Researcher: The target is a DUF306 domain-containing protein from Sulfurovum: MISKKLLFISLTSTLLFGSAGSVSLSSLDGSWILRTMDGHKVSSARAILDFNSKHKKIDGYDGCNRIEGKLNLHTNDMYSSKLKTYRYECLNSTKRFVSARLHQAIGEGFTIQKGKMKDEEGIVLKSKNHTLFFKKLGKSSITDFLK

The starting minibinder is: NEDEEISEELRKEADELLEEAYKVLQNPSKKKLEKLLKKLEKMQKKVGKRSQKGNEIWVMIIETKVLIREMQ

This is the structural model for those sequences.
Amino acid sequence: MISKKLLFISLTSTLLFGSAGSVSLSSLDGSWILRTMDGHKVSSARAILDFNSKHKKIDGYDGCNRIEGKLNLHTNDMYSSKLKTYRYECLNSTKRFVSARLHQAIGEGFTIQKGKMKDEEGIVLKSKNHTLFFKKLGKSSITDFLK
Amino acid sequence: NEDEEISEELRKEADELLEEAYKVLQNPSKKKLEKLLKKLEKMQKKVGKRSQKGNEIWVMIIETKVLIREMQ
Repeated sequence: MISKKLLFISLTSTLLFGSAGSVSLSSLDGSWILRTMDGHKVSSARAILDFNSKHKKIDGYDGCNRIEGKLNLHTNDMYSSKLKTYRYECLNSTKRFVSARLHQAIGEGFTIQKGKMKDEEGIVLKSKNHTLFFKKLGKSSITDFLK
Repeated sequence: NEDEEISEELRKEADELLEEAYKVLQNPSKKKLEKLLKKLEKMQKKVGKRSQKGNEIWVMIIETKVLIREMQ
């Protein structure tokens, strides 16, 4: 029941889970940009995750800080990482919202599945408390940020 | 406390480059992007990866590289 009204844009997005179950870790290699988090459009934070399956590594940018961590593999295709950051002050409310939830989601454990948002293919990172949709970093994802 | 200090002069130089980058990304061409990438990589060496500005530059480098790849 707790509902903090965000004074910035709080748009409900329709997220469709893919029917193909989980994806292999190697198919995640590369860079992915966050589009929605828990039903909110958060592309303006420019949060990016980069997976490296060979070295079991996750790197990126959480909207506020560069992040990095070792990717821990668990049973049932569940992953986690205790992300390390380099501190700086983060004054943007959307970026703070994203940074905090991204760290929680990745730290508490998550699965990844193929998914869609409005006909845009991507991946869904699902944790106990959070659902995040990422699109592969590319021209369309970059230009969507600029609109 | 792990944020590396950069001079105010360098910070302003990086901000100007980031402003240029936003303009290029709004109306990109391969030639503009390749020139931008060289400037960004040079700036990254100056600001380091552990500074606030270094994080902003590195994100812009990744986006610029992706756009160049897609224009080939």

Modeller: Every structure and every effect on binding here is computed, not measured.

Researcher: Is the swap Arg50→Asn likely to make the binder stickier toward the target?

Modeller: No, predicted binding is about the same, so the starting design remains the incumbent. In a binder loop, Arg50 rests on target Tyr86, near the similarly charged target Lys84. Asparagine removes that charge but only grazes Tyr86, so the two effects may cancel.

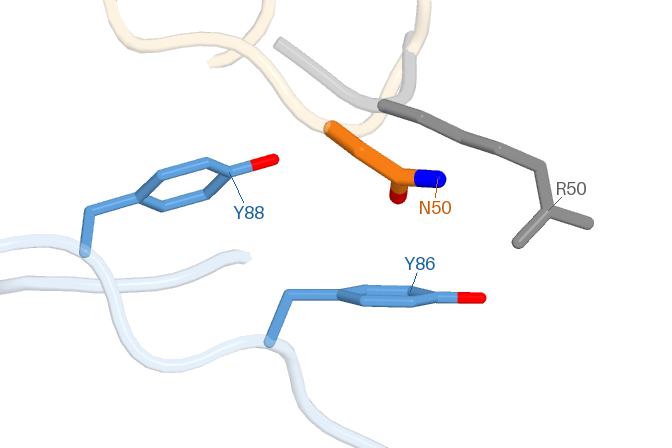
Arg50→Asn, with the old side chain gray, the new one orange, and target Tyr86 and Tyr88 blue. Here and below, any dashes link polar atoms that lie close in one sampled model; the text goes by what most predictions agree on, which may be fewer bonds.

Researcher: Can you tell me whether Ile62→Gln with Glu70→Trp damages the interface?

Modeller: Yes, binding is predicted to suffer, and the incumbent stays. Both swaps sit in the binder's third helix. Ile62 brushes target Ser31 and Leu137, while Glu70 lies against target Gly138 and Lys139 and hydrogen-bonds to the latter's backbone. The new design cannot be placed reliably, so neither swap can be singled out.

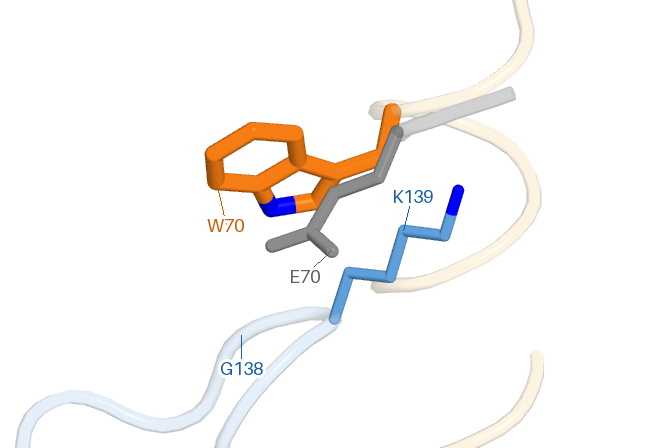
Glu70→Trp beside target Gly138 and Lys139.

Researcher: Does Gln52→Met sacrifice binding strength?

Modeller: No, predicted strength is roughly preserved, and the swap is not kept. This third-helix position trades target Tyr88 for Cys64 as the binder shifts. Packing appears elsewhere, including binder Lys65 on target Phe145, but binder Tyr22 leaves target Leu146, among other losses. The changes seem to balance.

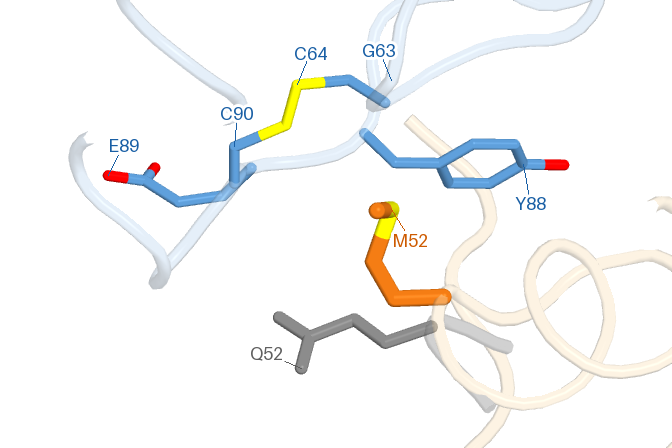
Gln52→Met near target Cys64 and Tyr88, with the old binder overlaid on the new pose.

Researcher: What verdict would you give Lys49→Leu for binding the target?

Modeller: Very favourable; predicted binding rises sharply, and this design becomes the incumbent. The loop lysine only skims target Arg66, whereas leucine settles against target Tyr86. Binder Trp58 also gains a hydrogen bond to the backbone of target Gly60, and binder Ile62 now meets target Ile48 and Gly60. A nonpolar side chain probably suits this spot, beside an aromatic ring and an arginine, better than another positive charge.

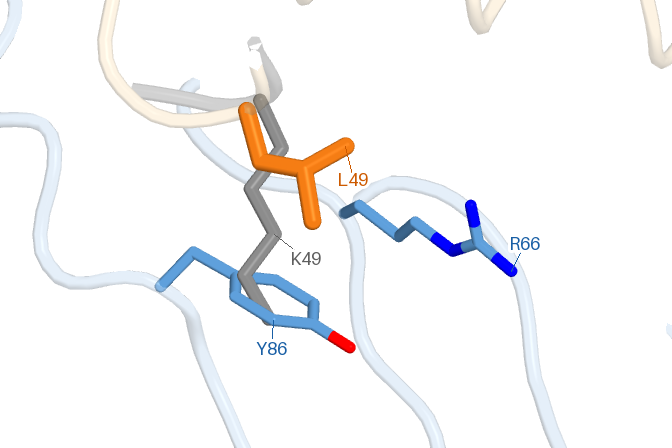
Lys49→Leu near target Arg66 and Tyr86, with the old binder overlaid on the new pose.

Researcher: Is Asn55→Gln likely to make the binder stickier?

Modeller: Yes, it is predicted to be stickier, and the swap joins Leu49 in the incumbent. In the third helix, Asn55 contacts target Tyr61 and hydrogen-bonds to the target backbone at Cys64 and Arg66. Glutamine keeps the Arg66 bond, forms one with target Asn65, and fits against target Cys64, Asn65 and Tyr88. Its extra methylene plausibly gives the amide a better reach. Binder Gln26 also picks up target Leu146.

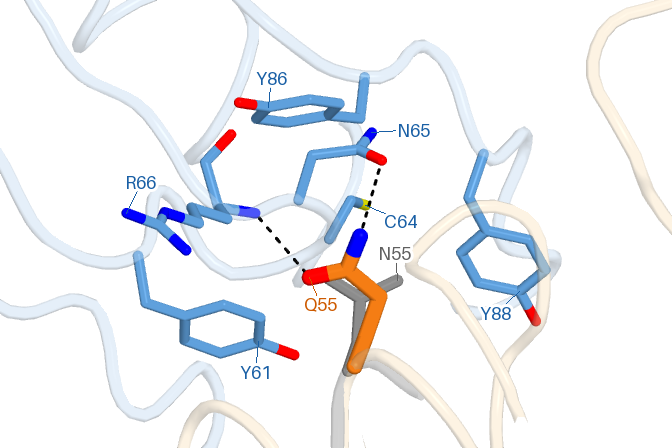
Asn55→Gln among target Tyr61, Cys64, Asn65, Arg66 and Tyr88.

Researcher: Would Leu25→His with Ile62→Val damage the interface?

Modeller: Yes, predicted binding suffers greatly, so neither is kept. First-helix Leu25 leans on target Leu146, while the more polar histidine merely brushes target Ile142 and Thr143. Valine, a carbon smaller than isoleucine, gives up target Ile48 and Gly60 and only grazes Leu137. Poorer nonpolar packing at either position could explain the drop.

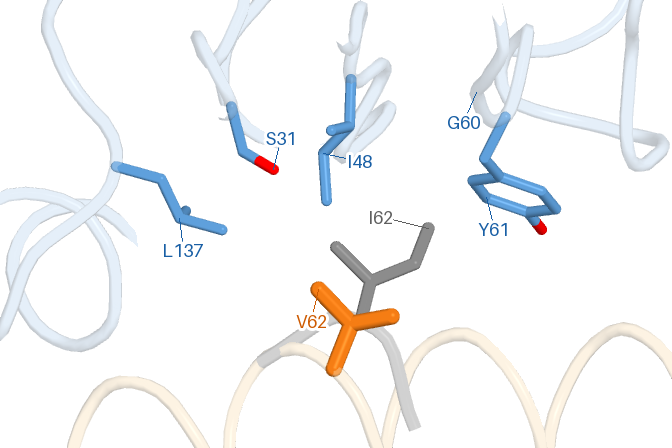
Ile62→Val near target Ile48, Gly60 and Leu137.

Researcher: Does Gln26→Ile with Trp58→Gly sacrifice strength?

Modeller: Yes, a great deal of predicted strength is lost, and the incumbent stands. First-helix Gln26 touches target Leu146. Third-helix Trp58 lies against target Tyr61 and Arg66 and hydrogen-bonds to the Gly60 backbone. No dependable pose emerges after the swaps. Glycine removes a large ring and tends to destabilise helices, a plausible cause, though it is not tested alone.

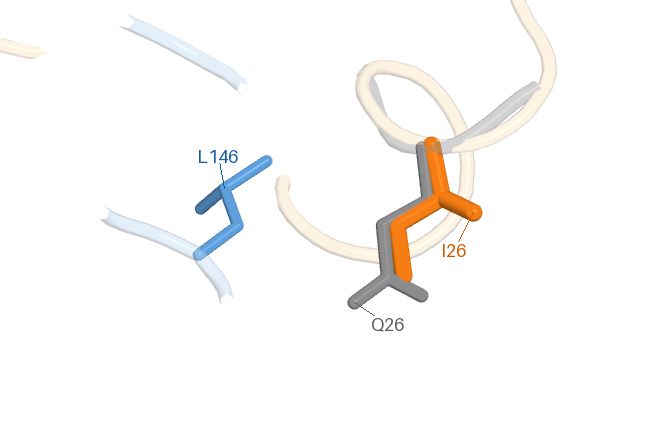
Gln26→Ile near target Leu146, with the variant placed on the earlier design's pose.

Researcher: What is your verdict on Gln26→Asp with Ile62→Phe?

Modeller: Very unfavourable; predicted binding falls steeply, and both are dropped. Aspartate loses target Leu146 and finds no stable partner. Phenylalanine keeps target Ile48, loses Gly60 and adds Ser31, Ser141, Ile142 and Phe145. However, the binder shifts, and its Tyr22 and Leu25 leave target Leu146. The ring may be too bulky for the earlier fit, though aspartate could also contribute.

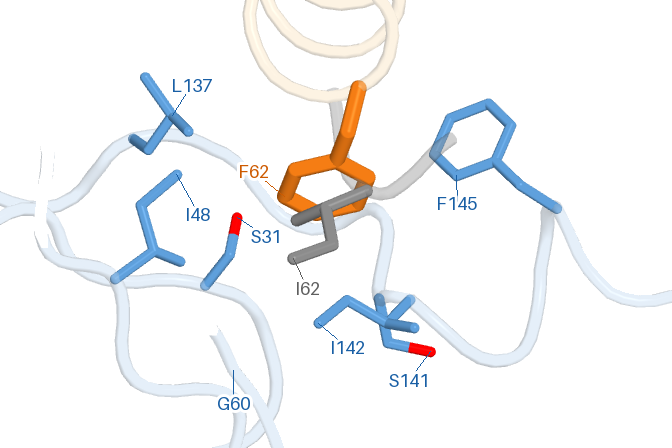
Ile62→Phe among target Ser31, Ile48, Gly60, Ile142 and Phe145.

Researcher: Is Gln52→Arg likely to make the binder stickier?

Modeller: No, it is predicted to be less sticky, so the incumbent keeps glutamine. Both side chains rest on target Tyr88. Arginine adds length and positive charge, but the contacts do not explain the loss.

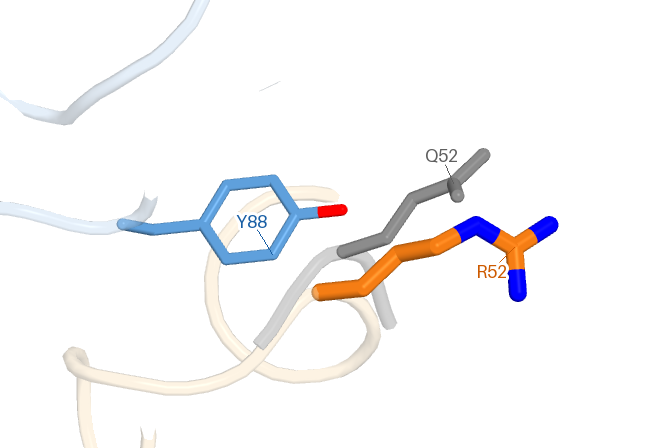
Gln52→Arg beside target Tyr88.

Researcher: Can you tell me whether Tyr22→Trp with Arg50→Val harms the interface?

Modeller: Yes, binding is expected to suffer badly, and the incumbent holds. First-helix Tyr22 sits against target Leu146, while loop Arg50 only skims target Tyr86 and Tyr88. The new design's placement is too uncertain to show whether the larger ring, the branched loop residue or both are responsible.

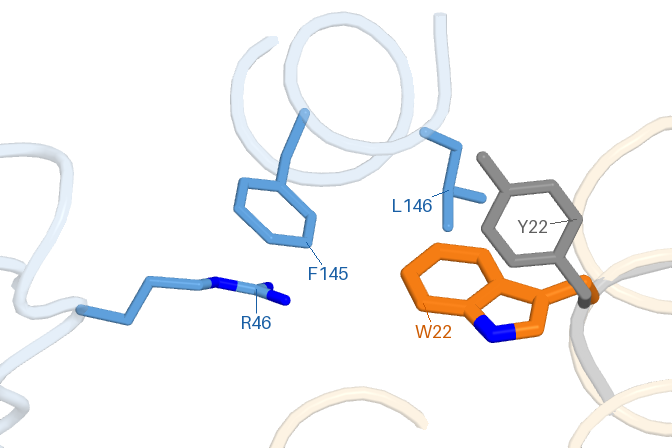
Tyr22→Trp near target Arg46, Phe145 and Leu146, with the variant placed on the earlier design's pose.

Researcher: Does Arg50→Asn with Glu63→Leu sacrifice binding strength?

Modeller: No, predicted strength improves, and both enter the incumbent. Asn50 replaces arginine's glancing contacts with packing on target Arg87 and a hydrogen bond to its backbone. In the third helix, Leu63 gives up glutamate's salt bridge to target Arg46 but keeps Ile142 and adds Leu137 and Phe145, a nonpolar patch that should suit leucine. Binder Trp58 also gains target Asp59, and binder Val59 gains target Phe145. Arg50→Asn alone is neutral in the starting design, but its contacts differ here, so the credit stays with the pair.

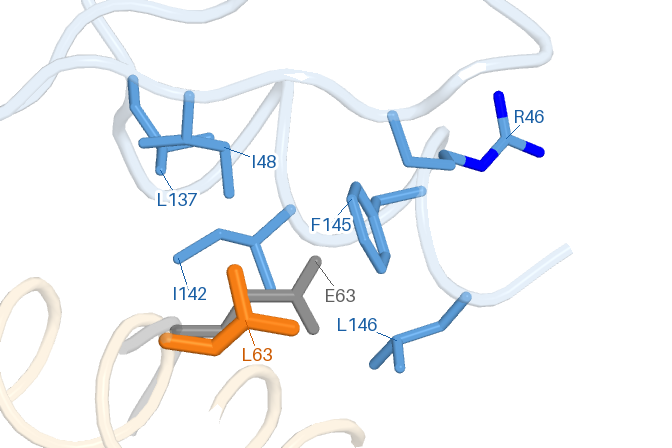
Glu63→Leu among target Arg46, Leu137, Ile142 and Phe145.

Researcher: What verdict would you give Gln52→Arg on this incumbent?

Modeller: Very unfavourable; modelled binding drops sharply, and glutamine stays. Where glutamine rests on target Tyr88, arginine now only grazes Tyr88 and Glu89. Binder Leu49 loses target Tyr86, and binder Asn50 loses its hold on target Arg87, suggesting that the swap unsettles the neighbouring binder loop.

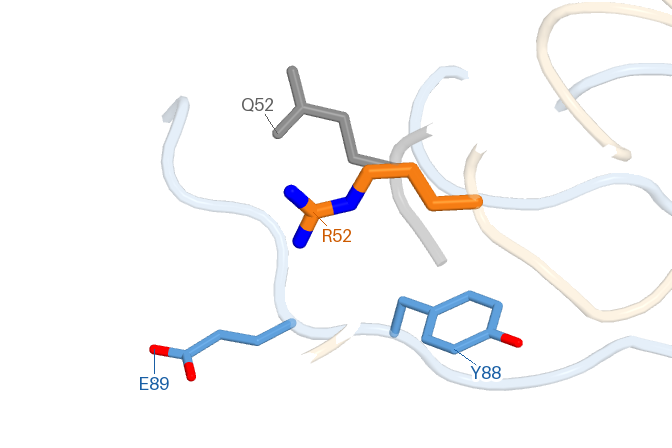
Gln52→Arg beside target Tyr88 and Glu89.

Researcher: Are Asn1→Arg and Asp3→Val together likely to make the binder stickier?

Modeller: No, it is predicted to be far less sticky, and neither is kept. At the binder's N-terminus, position 1 trades packing on target Glu89 for a backbone-to-backbone hydrogen bond with target Arg87. Position 3 keeps target Tyr88 and adds Tyr86. Binder Asn50 stops packing against Arg87, so the terminus may compete with that loop, but the contacts hardly account for so large a fall.

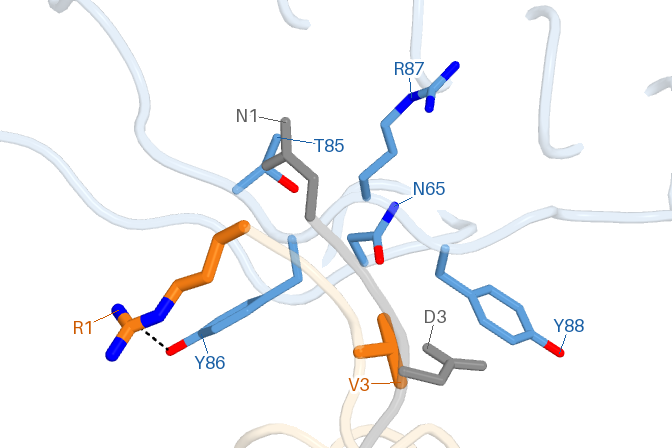
Asn1→Arg and Asp3→Val near target Tyr86, Arg87 and Tyr88, with the old binder overlaid on the new pose.

Researcher: Would Gln44→Asp with Val66→Ala damage the interface?

Modeller: Yes, predicted binding suffers heavily, leaving the incumbent in place. Second-helix Gln44 has no lasting target contact, and aspartate makes a salt bridge to target Arg66. In the third helix, the smaller alanine keeps target Leu137 but loses Ile142. Binder Asn50 also lets go of target Arg87, and binder Gln55 of target Cys64. The new salt bridge apparently cannot offset these losses.

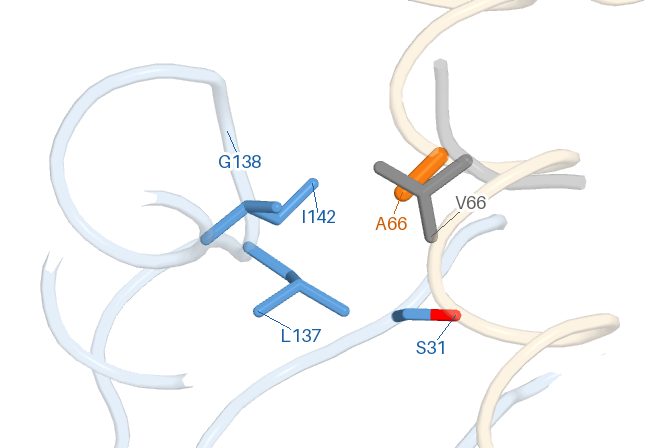
Val66→Ala near target Leu137, Gly138 and Ile142.

Researcher: Does Tyr22→His with Leu49→Lys sacrifice strength?

Modeller: Yes, predicted strength declines, so both are set aside. Histidine still touches target Leu146 but lacks tyrosine's hydrogen bond to its backbone. Lysine keeps target Tyr86 but brings a positive charge near target Arg66, against which leucine packs. Either the missing bond or the repulsion could contribute.

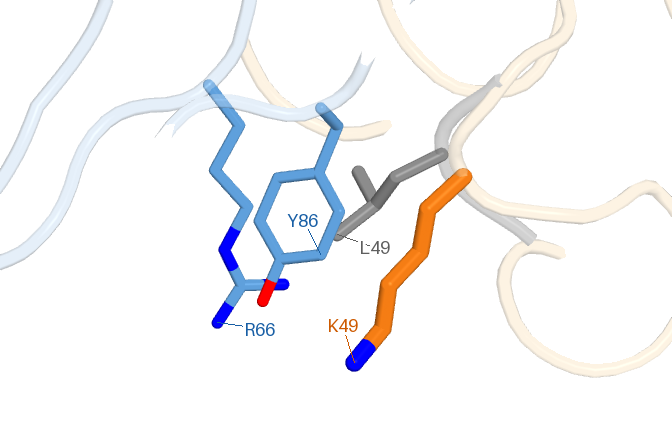
Leu49→Lys beside target Arg66 and Tyr86.

Researcher: What is your verdict on Leu49→Lys alone?

Modeller: Very unfavourable; predicted binding goes far down, and leucine stays. Lysine still lies against target Arg66 and Tyr86, but like charges now sit close together. Binder Gln55 loses its contact with target Cys64 and its hydrogen bond to Asn65, and binder Asn50 its packing on target Arg87. Repulsion probably disturbs these nearby contacts. Why the loss is milder alongside Tyr22→His is unclear.

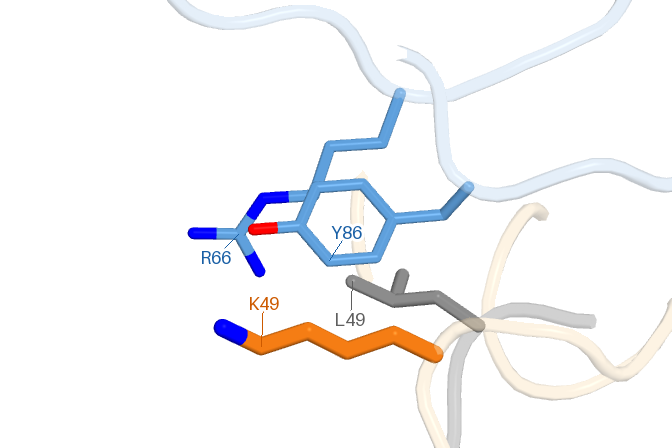
Leu49→Lys with target Arg66 and Tyr86.

Researcher: Is Leu49→Lys with Gln52→Arg likely to make the binder stickier?

Modeller: No, it is expected to be much less sticky, and the incumbent remains. Arg52 stays against target Tyr88 and adds a hydrogen bond to it, but Lys49 again puts its charge near target Arg66. Binder Gln55 loses its Cys64 contact and Asn65 bond on the target. The new hydrogen bonds, including one from binder Gln44 to target Arg66, do not appear to compensate.

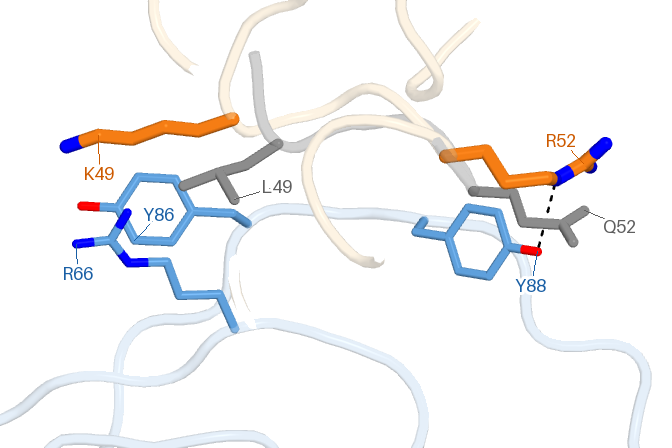
Leu49→Lys and Gln52→Arg near target Arg66, Tyr86 and Tyr88.

Researcher: Can you tell me whether Gln52→Arg with Val66→Ala damages the interface?

Modeller: Yes, binding is predicted to suffer, and neither is carried forward. Arginine retains glutamine's contact with target Tyr88, while alanine keeps target Leu137 but falls short of Ile142. Binder Gln55 again loses the same Cys64 and Asn65 interactions, and binder Asn50 no longer packs against target Arg87. The cost may be spread across both ends of the third helix.

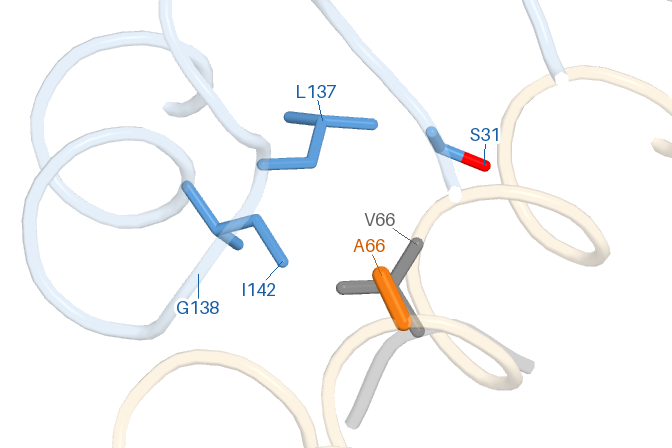
Val66→Ala beside target Leu137 and Ile142.

Researcher: Which design comes out best overall?

Modeller: The incumbent with Lys49→Leu, Arg50→Asn, Asn55→Gln and Glu63→Leu. It is predicted to bind far better than the start, with a confidently modelled interface. Its sequence is: NEDEEISEELRKEADELLEEAYKVLQNPSKKKLEKLLKKLEKMQKKVGLNSQKGQEIWVMIILTKVLIREMQ

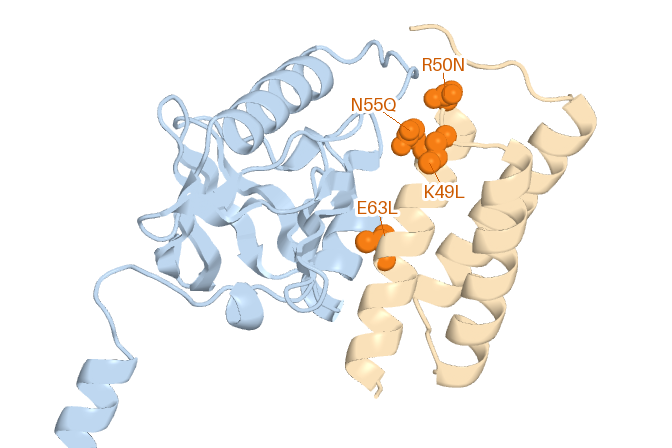
The whole final complex, with the target pale blue, the binder pale orange and the side chains that differ from the start as orange spheres.

Researcher: What does this target want from a binder?

Modeller: The predictions favour an interface carried by the binder's third helix and the loop before it. In the loop, they favour leucine at 49, against target Arg66 and Tyr86. Neutral amides suit the nearby positions: glutamine at 55 bonds to target Asn65 and the Arg66 backbone, asparagine at 50 to the target's Arg87 backbone, and glutamine at 52 rests on target Tyr88, though methionine there is tolerated in the starting design.

Further along, they favour tryptophan at 58 against target Tyr61 and Arg66, isoleucine at 62 on target Ile48 and Gly60, and leucine at 63 and valine at 66 on the nonpolar patch around target Leu137 and Ile142. From the first helix, binder Tyr22 and Leu25 cover target Leu146. These preferences are less certain because they rest on paired swaps.

The predictions most directly disfavour lysine at 49 and arginine at 52. Paired swaps also caution against shrinking 58 or 66, replacing isoleucine at 62, or combining arginine at 1 with valine at 3. An added salt bridge, hydrogen bond or larger ring does not ensure better predicted binding when contacts elsewhere are lost.